# Side-chain substitutions in a minibinder against an *Amycolatopsis* flavin reductase

The site on this *Amycolatopsis* flavin reductase posed a problem of mixed chemistry. Its strands and loops set small, nonpolar residues among arginines, which offer both a charged tip and a hydrocarbon stem, and a helical binder of 75 residues had to accommodate them all. Every structure and outcome described here was computed, and none was measured.

Target sequence: MPIDENEFRTLFAAVPATVAVVTAVDLRGRPHGLTSTTICALAKDPPLLAVSVDERSNTLRAIREAGGFAVNFLAGGRDLLAGAFATKSPDKFAGLRIRPSAAGRGAPILVDDCFAHAECVVWQEVKAGDHALVLGRIEATARYPGKPLLYHDRGFLTATTSTLGVH

Starting binder: MSRAERKVRRALRELREELRELKEEAKERGLDREEERRLFKKYYALFAEAYELLPEEVSREIVEELYEIIREYER

The binder met the site with its second and third helices. Each step altered the working design, the best obtained up to that point, and was judged against it.

## Alanine 48 to valine

Our calculations indicated that this substitution strongly disfavored complex formation. In the second helix, Ala48 had rested against target Arg28. Valine made a backbone hydrogen bond there and touched target Gly29, while the distant binder Tyr67 lost target Ala102. The branched side chain may have shifted the whole binder.

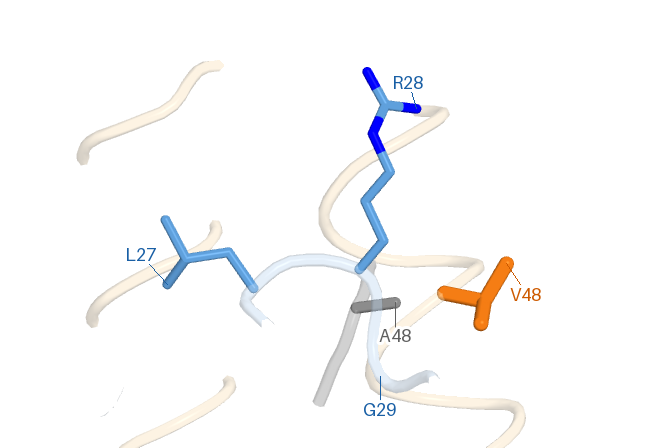
Alanine 48 to valine beside target Leu27, Arg28 and Gly29, with the old side chain gray, the new one orange and the target's residues blue. Each close-up shows one of several predicted models, with close polar atoms joined by dashes; the text goes by what most predictions agree on, which may be fewer bonds.

## Arginine 33 to lysine, tyrosine 44 to arginine and arginine 71 to glutamine

Carrying these substitutions, the binder was predicted to attach far less firmly, and no reliable pose emerged. Arg33 had paired with target Asp112, and Arg71 had touched target Ala102. Tyr44 had covered target Val25, Gly29 and Pro100 and hydrogen-bonded to the Gly106 backbone. A charge on that nonpolar patch was a plausible cause, though not an isolated one.

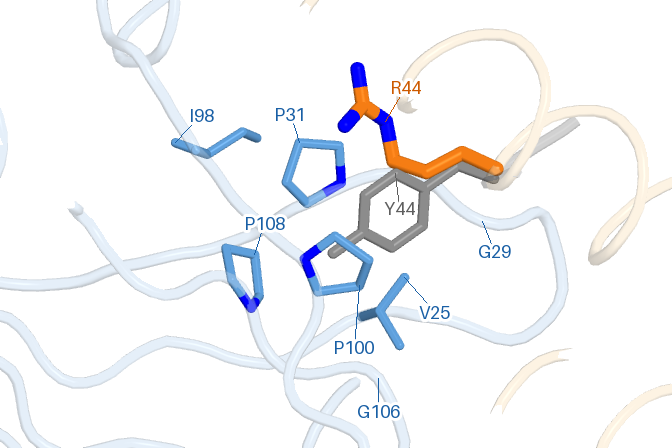
Tyrosine 44 to arginine near target Val25, Gly29, Pro100 and Gly106.

## Glutamate 36 to arginine and phenylalanine 40 to aspartate

This pair presumably made the binder far inferior to the working design, and its placement became uncertain. It removed both the salt bridge from Glu36 to target Arg97 and the ring that lay on target Arg99 and Pro100.

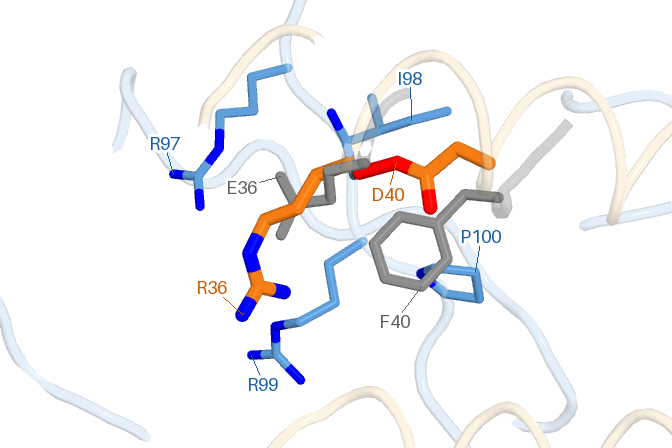
Glutamate 36 to arginine and phenylalanine 40 to aspartate near target Arg97, Arg99 and Pro100.

## Tyrosine 43 to lysine, phenylalanine 47 to methionine and glutamate 74 to leucine

The calculations indicated that this combination greatly disfavored association, yielding no dependable complex. The rings at 43 and 47 had covered target Pro100 and Val25, respectively, and Glu74, in the third helix, had formed a salt bridge with target Arg99. These losses could not be separated.

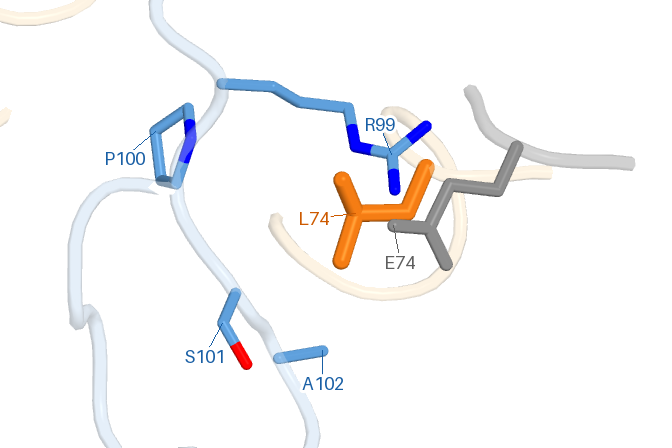
Glutamate 74 to leucine, laid onto the earlier pose, near target Arg99 and Ala102.

## Glutamate 74 to glutamine

With glutamine here, the binder was expected to attach less firmly. The neutral amide only grazed target Arg99 and Ala102, apparently surrendering the salt bridge without supplying packing in return.

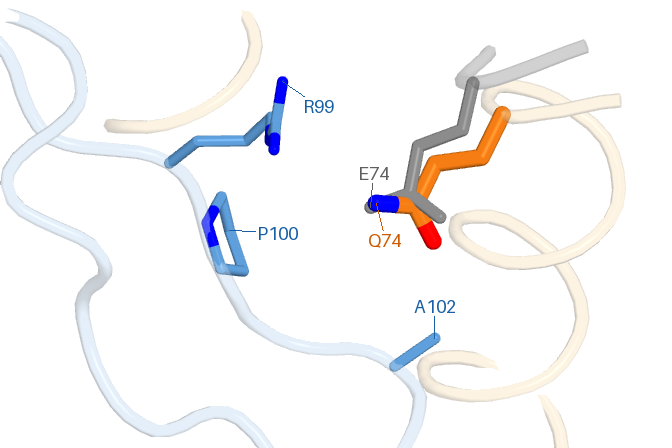
Glutamate 74 to glutamine beside target Arg99, Pro100 and Ala102.

## Alanine 48 to glutamate, tyrosine 67 to tryptophan and glutamate 74 to tryptophan

Together these presumably left the binder much inferior, with no trustworthy pose. All three enlarged side chains that already touched the target, at Arg28, at Ala102 and Arg105, and at Arg99, respectively. Crowding was therefore a possible explanation.

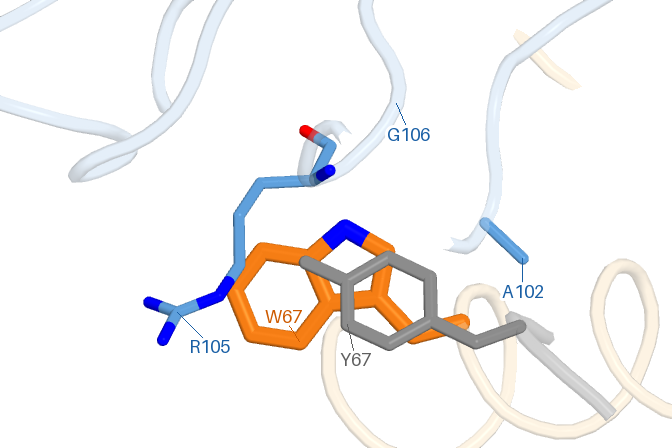
Tyrosine 67 to tryptophan near target Ala102, Arg105 and Gly106.

## Glutamate 36 to arginine

Our calculations indicated that this substitution alone strongly disfavored complex formation, and the binder could not be placed with confidence. Reversing the charge probably turned attraction to target Arg97 into repulsion. It could thus have accounted for the earlier result with Asp40, leaving the aspartate's own effect unknown.

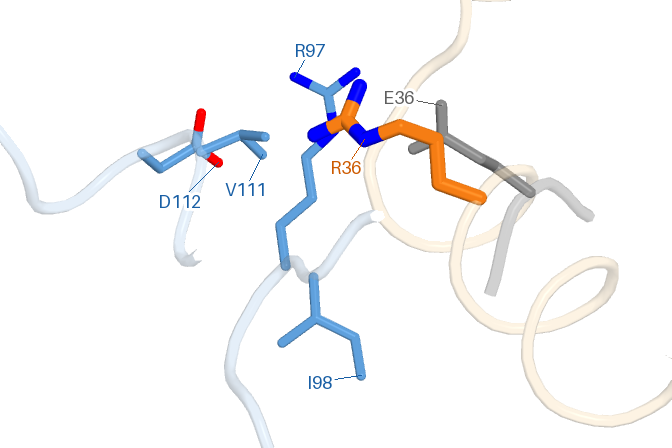
Glutamate 36 to arginine, laid onto the earlier pose, near target Arg97 and Asp112.

## Glutamate 74 to methionine

Carrying methionine, the binder was predicted to attach more firmly, and this became the working design. The salt bridge disappeared, but the flexible, nonpolar side chain lay against target Arg99 and Ala102, plausibly supplying the packing that glutamine had lacked. Elsewhere, binder Phe47 moved from target Val25 to Leu27, Arg28 and Gly29, while binder Ala48 and Tyr67 lost some packing.

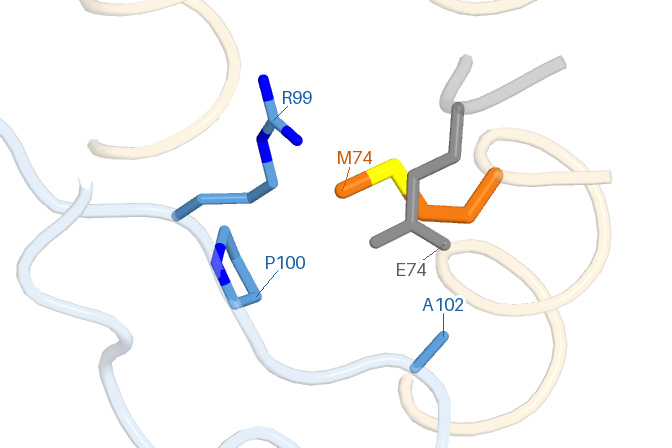
Glutamate 74 to methionine beside target Arg99, Pro100 and Ala102.

## Tyrosine 43 to phenylalanine, tyrosine 67 to leucine and methionine 74 to glutamate

This set presumably left the binder on par with the working design, and it was not retained. Phe43 added target Gly106 to its Pro100 contact, and Leu67 still met target Arg105. The restored Glu74 lay near the like-charged target Glu119 instead of pairing with Arg99, so gains and losses may have cancelled.

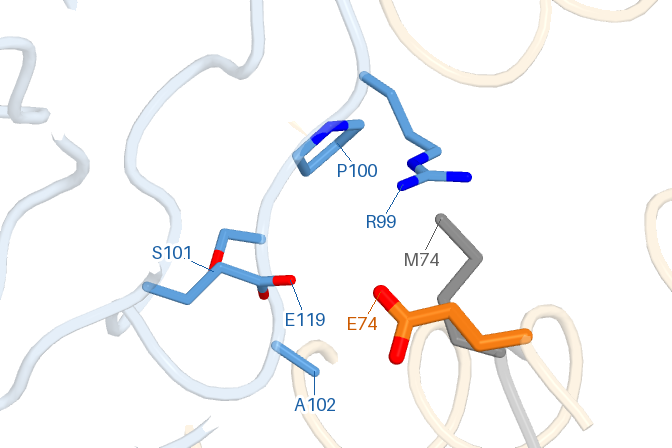
Methionine 74 to glutamate near target Arg99, Ala102 and Glu119.

## Phenylalanine 47 to isoleucine, alanine 48 to glycine and tyrosine 67 to glutamate

The calculations indicated that these substitutions favored complex formation, and all were carried forward. Ile47 settled on target Val25 and Gly29, while Gly48 merely brushed the target's Leu27 to Gly29 turn. Glu67 touched target Ala102 and formed a salt bridge with Arg105, as binder Glu64 lost its own. Smaller side chains may have fitted the turn better, despite lost hydrogen bonds to target Arg28, but no single change could be credited.

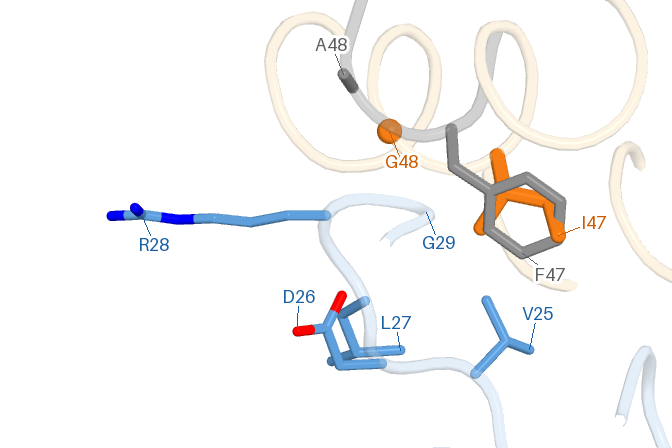
Phenylalanine 47 to isoleucine and alanine 48 to glycine beside target Val25, Leu27, Arg28 and Gly29.

## Tyrosine 43 to phenylalanine and glutamate 67 to leucine

With this pair, the binder was expected to attach more firmly, and it became the working design. Phe43 again reached target Gly106 as well as Pro100. Leu67 kept the packing against target Ala102 and Arg105, and binder Glu64 recovered its salt bridge with that arginine. The arrangement seemed to serve both the stem and the tip of Arg105, although the two substitutions were not separated.

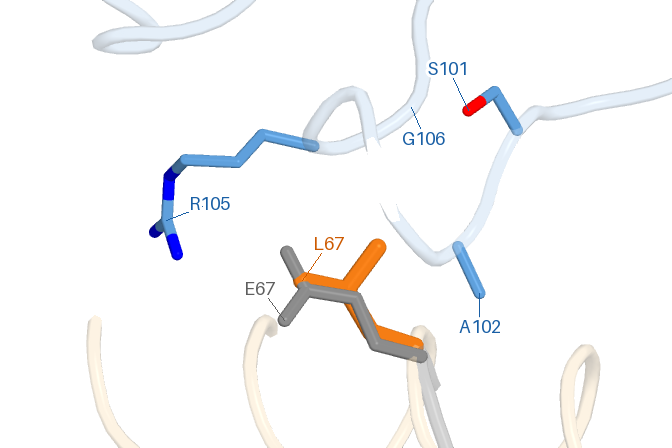
Glutamate 67 to leucine beside target Ala102, Arg105 and Gly106.

## Glycine 48 to phenylalanine and tyrosine 51 to leucine

These substitutions presumably made the binder far inferior, and no convincing pose was found. The ring of Tyr51 had rested on target Leu27. Its removal may have mattered, as may the bulk at 48, where even valine had fared poorly.

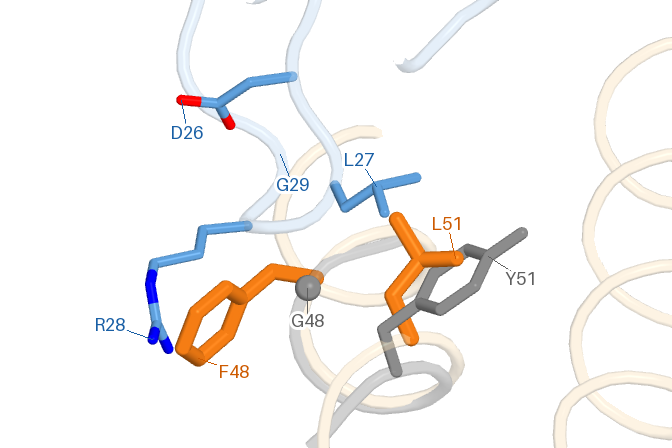
Glycine 48 to phenylalanine and tyrosine 51 to leucine, laid onto the earlier pose, near target Leu27, Arg28 and Gly29.

## Leucine 67 to glutamine

Our calculations indicated that glutamine strongly disfavored complex formation. Yet it still touched target Ala102 and Arg105, and both it and binder Arg71 gained hydrogen bonds to the target backbone. The contacts did not explain the loss. Possibly the amide was costly to shield from water and lacked the compensating salt bridge that glutamate had made.

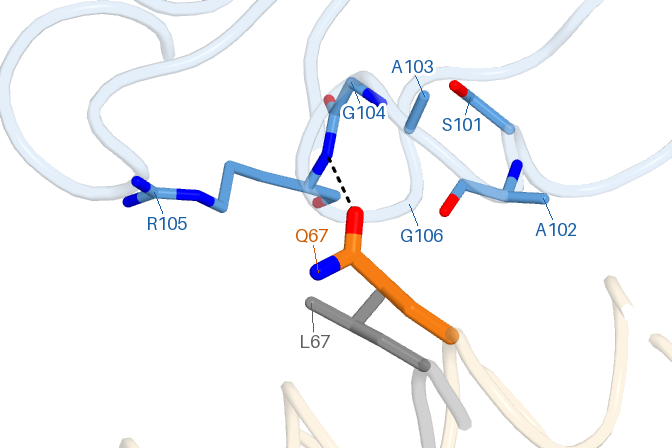
Leucine 67 to glutamine beside target Ala102, Arg105 and Gly106.

## Leucine 67 to glutamate, arginine 71 to histidine and methionine 74 to aspartate

Carrying all three, the binder was predicted to attach much less firmly, with no well-defined pose. The original side chains had lined target Arg99, Ala102 and Arg105. Glu67 had been accommodated before, so suspicion fell on the shorter residues at 71 and 74, or on the combination.

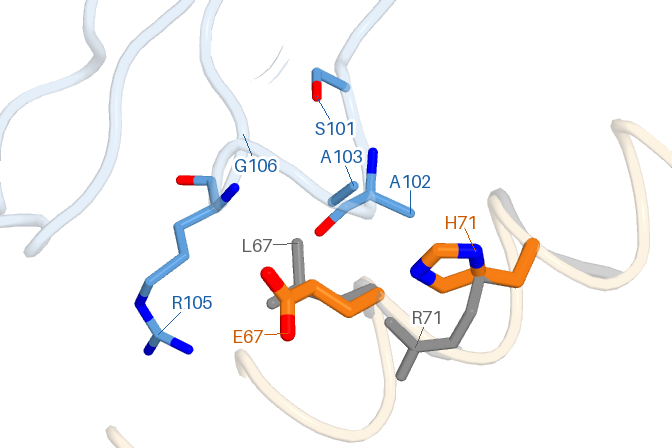
Leucine 67 to glutamate and arginine 71 to histidine, laid onto the earlier pose, near target Ala102 and Arg105.

## Tyrosine 44 to leucine and glutamate 64 to aspartate

This pair presumably rendered the binder far inferior to the working design. Asp64 preserved the salt bridge with target Arg105, whereas Leu44 retained only target Val25, losing Gly29, Pro100 and the Gly106 hydrogen bond. The tyrosine was thus the likelier source of the decline.

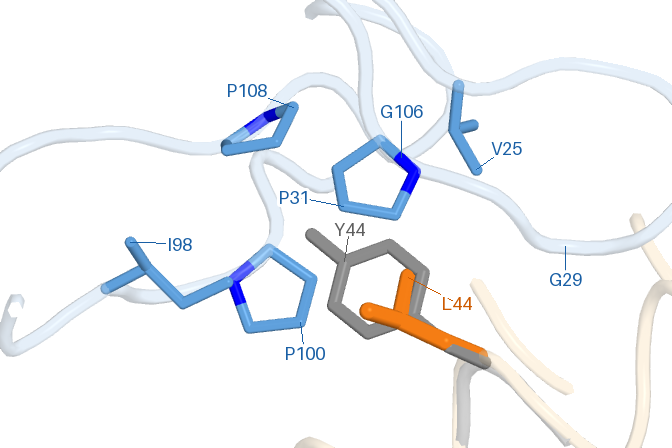
Tyrosine 44 to leucine near target Val25, Gly29, Pro100 and Gly106.

## Phenylalanine 40 to methionine and phenylalanine 43 to isoleucine

The calculations indicated that these substitutions greatly disfavored association. Both new residues still touched target Pro100, but 40 lost target Arg99, 43 lost target Gly106, and binder Ile47 left target Val25. Flat rings apparently covered this surface better than aliphatic chains.

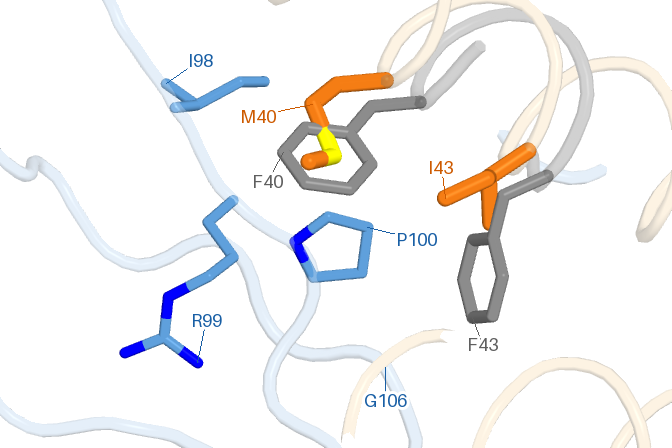
Phenylalanine 40 to methionine and phenylalanine 43 to isoleucine near target Arg99, Pro100 and Gly106.

## Arginine 33 to alanine

With alanine here, the binder was expected to attach about as firmly, and the arginine was kept. Arg33 no longer paired with target Asp112 and merely lay near the like-charged Arg97. Alanine made no persistent contact, suggesting that the position contributed little.

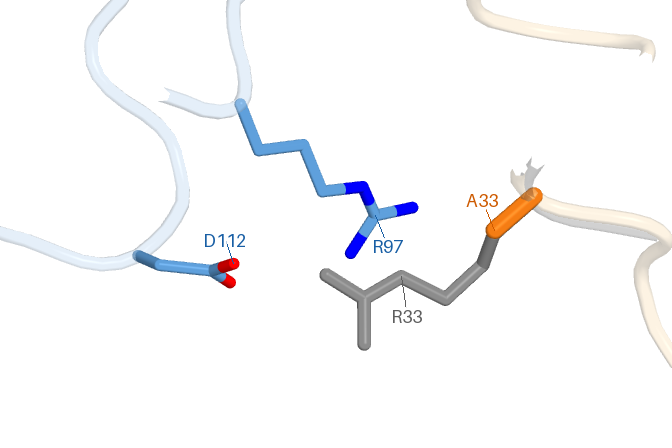
Arginine 33 to alanine near target Arg97 and Asp112.

## The final design

The best design overall carried Phe43, Ile47, Gly48, Leu67 and Met74. It was predicted to bind far better than the starting binder, with a confidently modelled interface.

Final binder: MSRAERKVRRALRELREELRELKEEAKERGLDREEERRLFKKFYALIGEAYELLPEEVSREIVEELLEIIREYMR

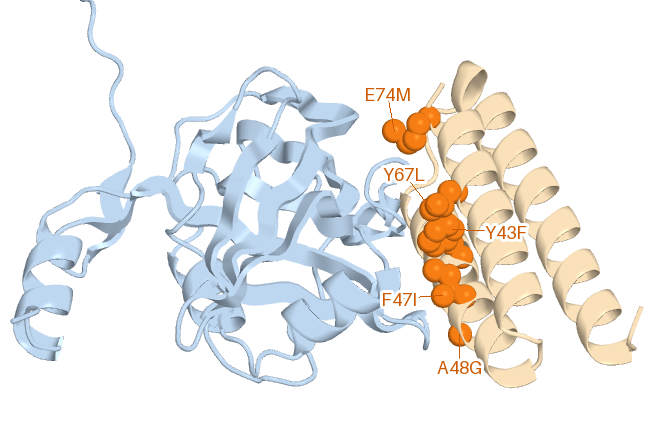
The final complex, with the target pale blue, the binder pale orange and the side chains that differ from the start as orange spheres.

## What the target asked of a binder

The predictions favored an aromatic core around target Pro100, made of binder Phe40, Phe43 and Tyr44, with the tyrosine also bonding to the target Gly106 backbone. Near target Val25 to Gly29, they favored a nonpolar residue at 47, a very small one at 48 and the retained Tyr51. Along target Arg99 to Arg105, they favored leucine at 67 and methionine at 74, beside the retained Ile70 and Arg71. Acidic residues at 36 and 64 met the charges of target Arg97 and Arg105, while Arg33 appeared dispensable.

The clearest things to avoid, each modelled alone, were arginine at 36, valine at 48 and glutamine at 67 or 74. Replacing the core rings with aliphatic or charged side chains was also disfavored, although that evidence came only from combined substitutions.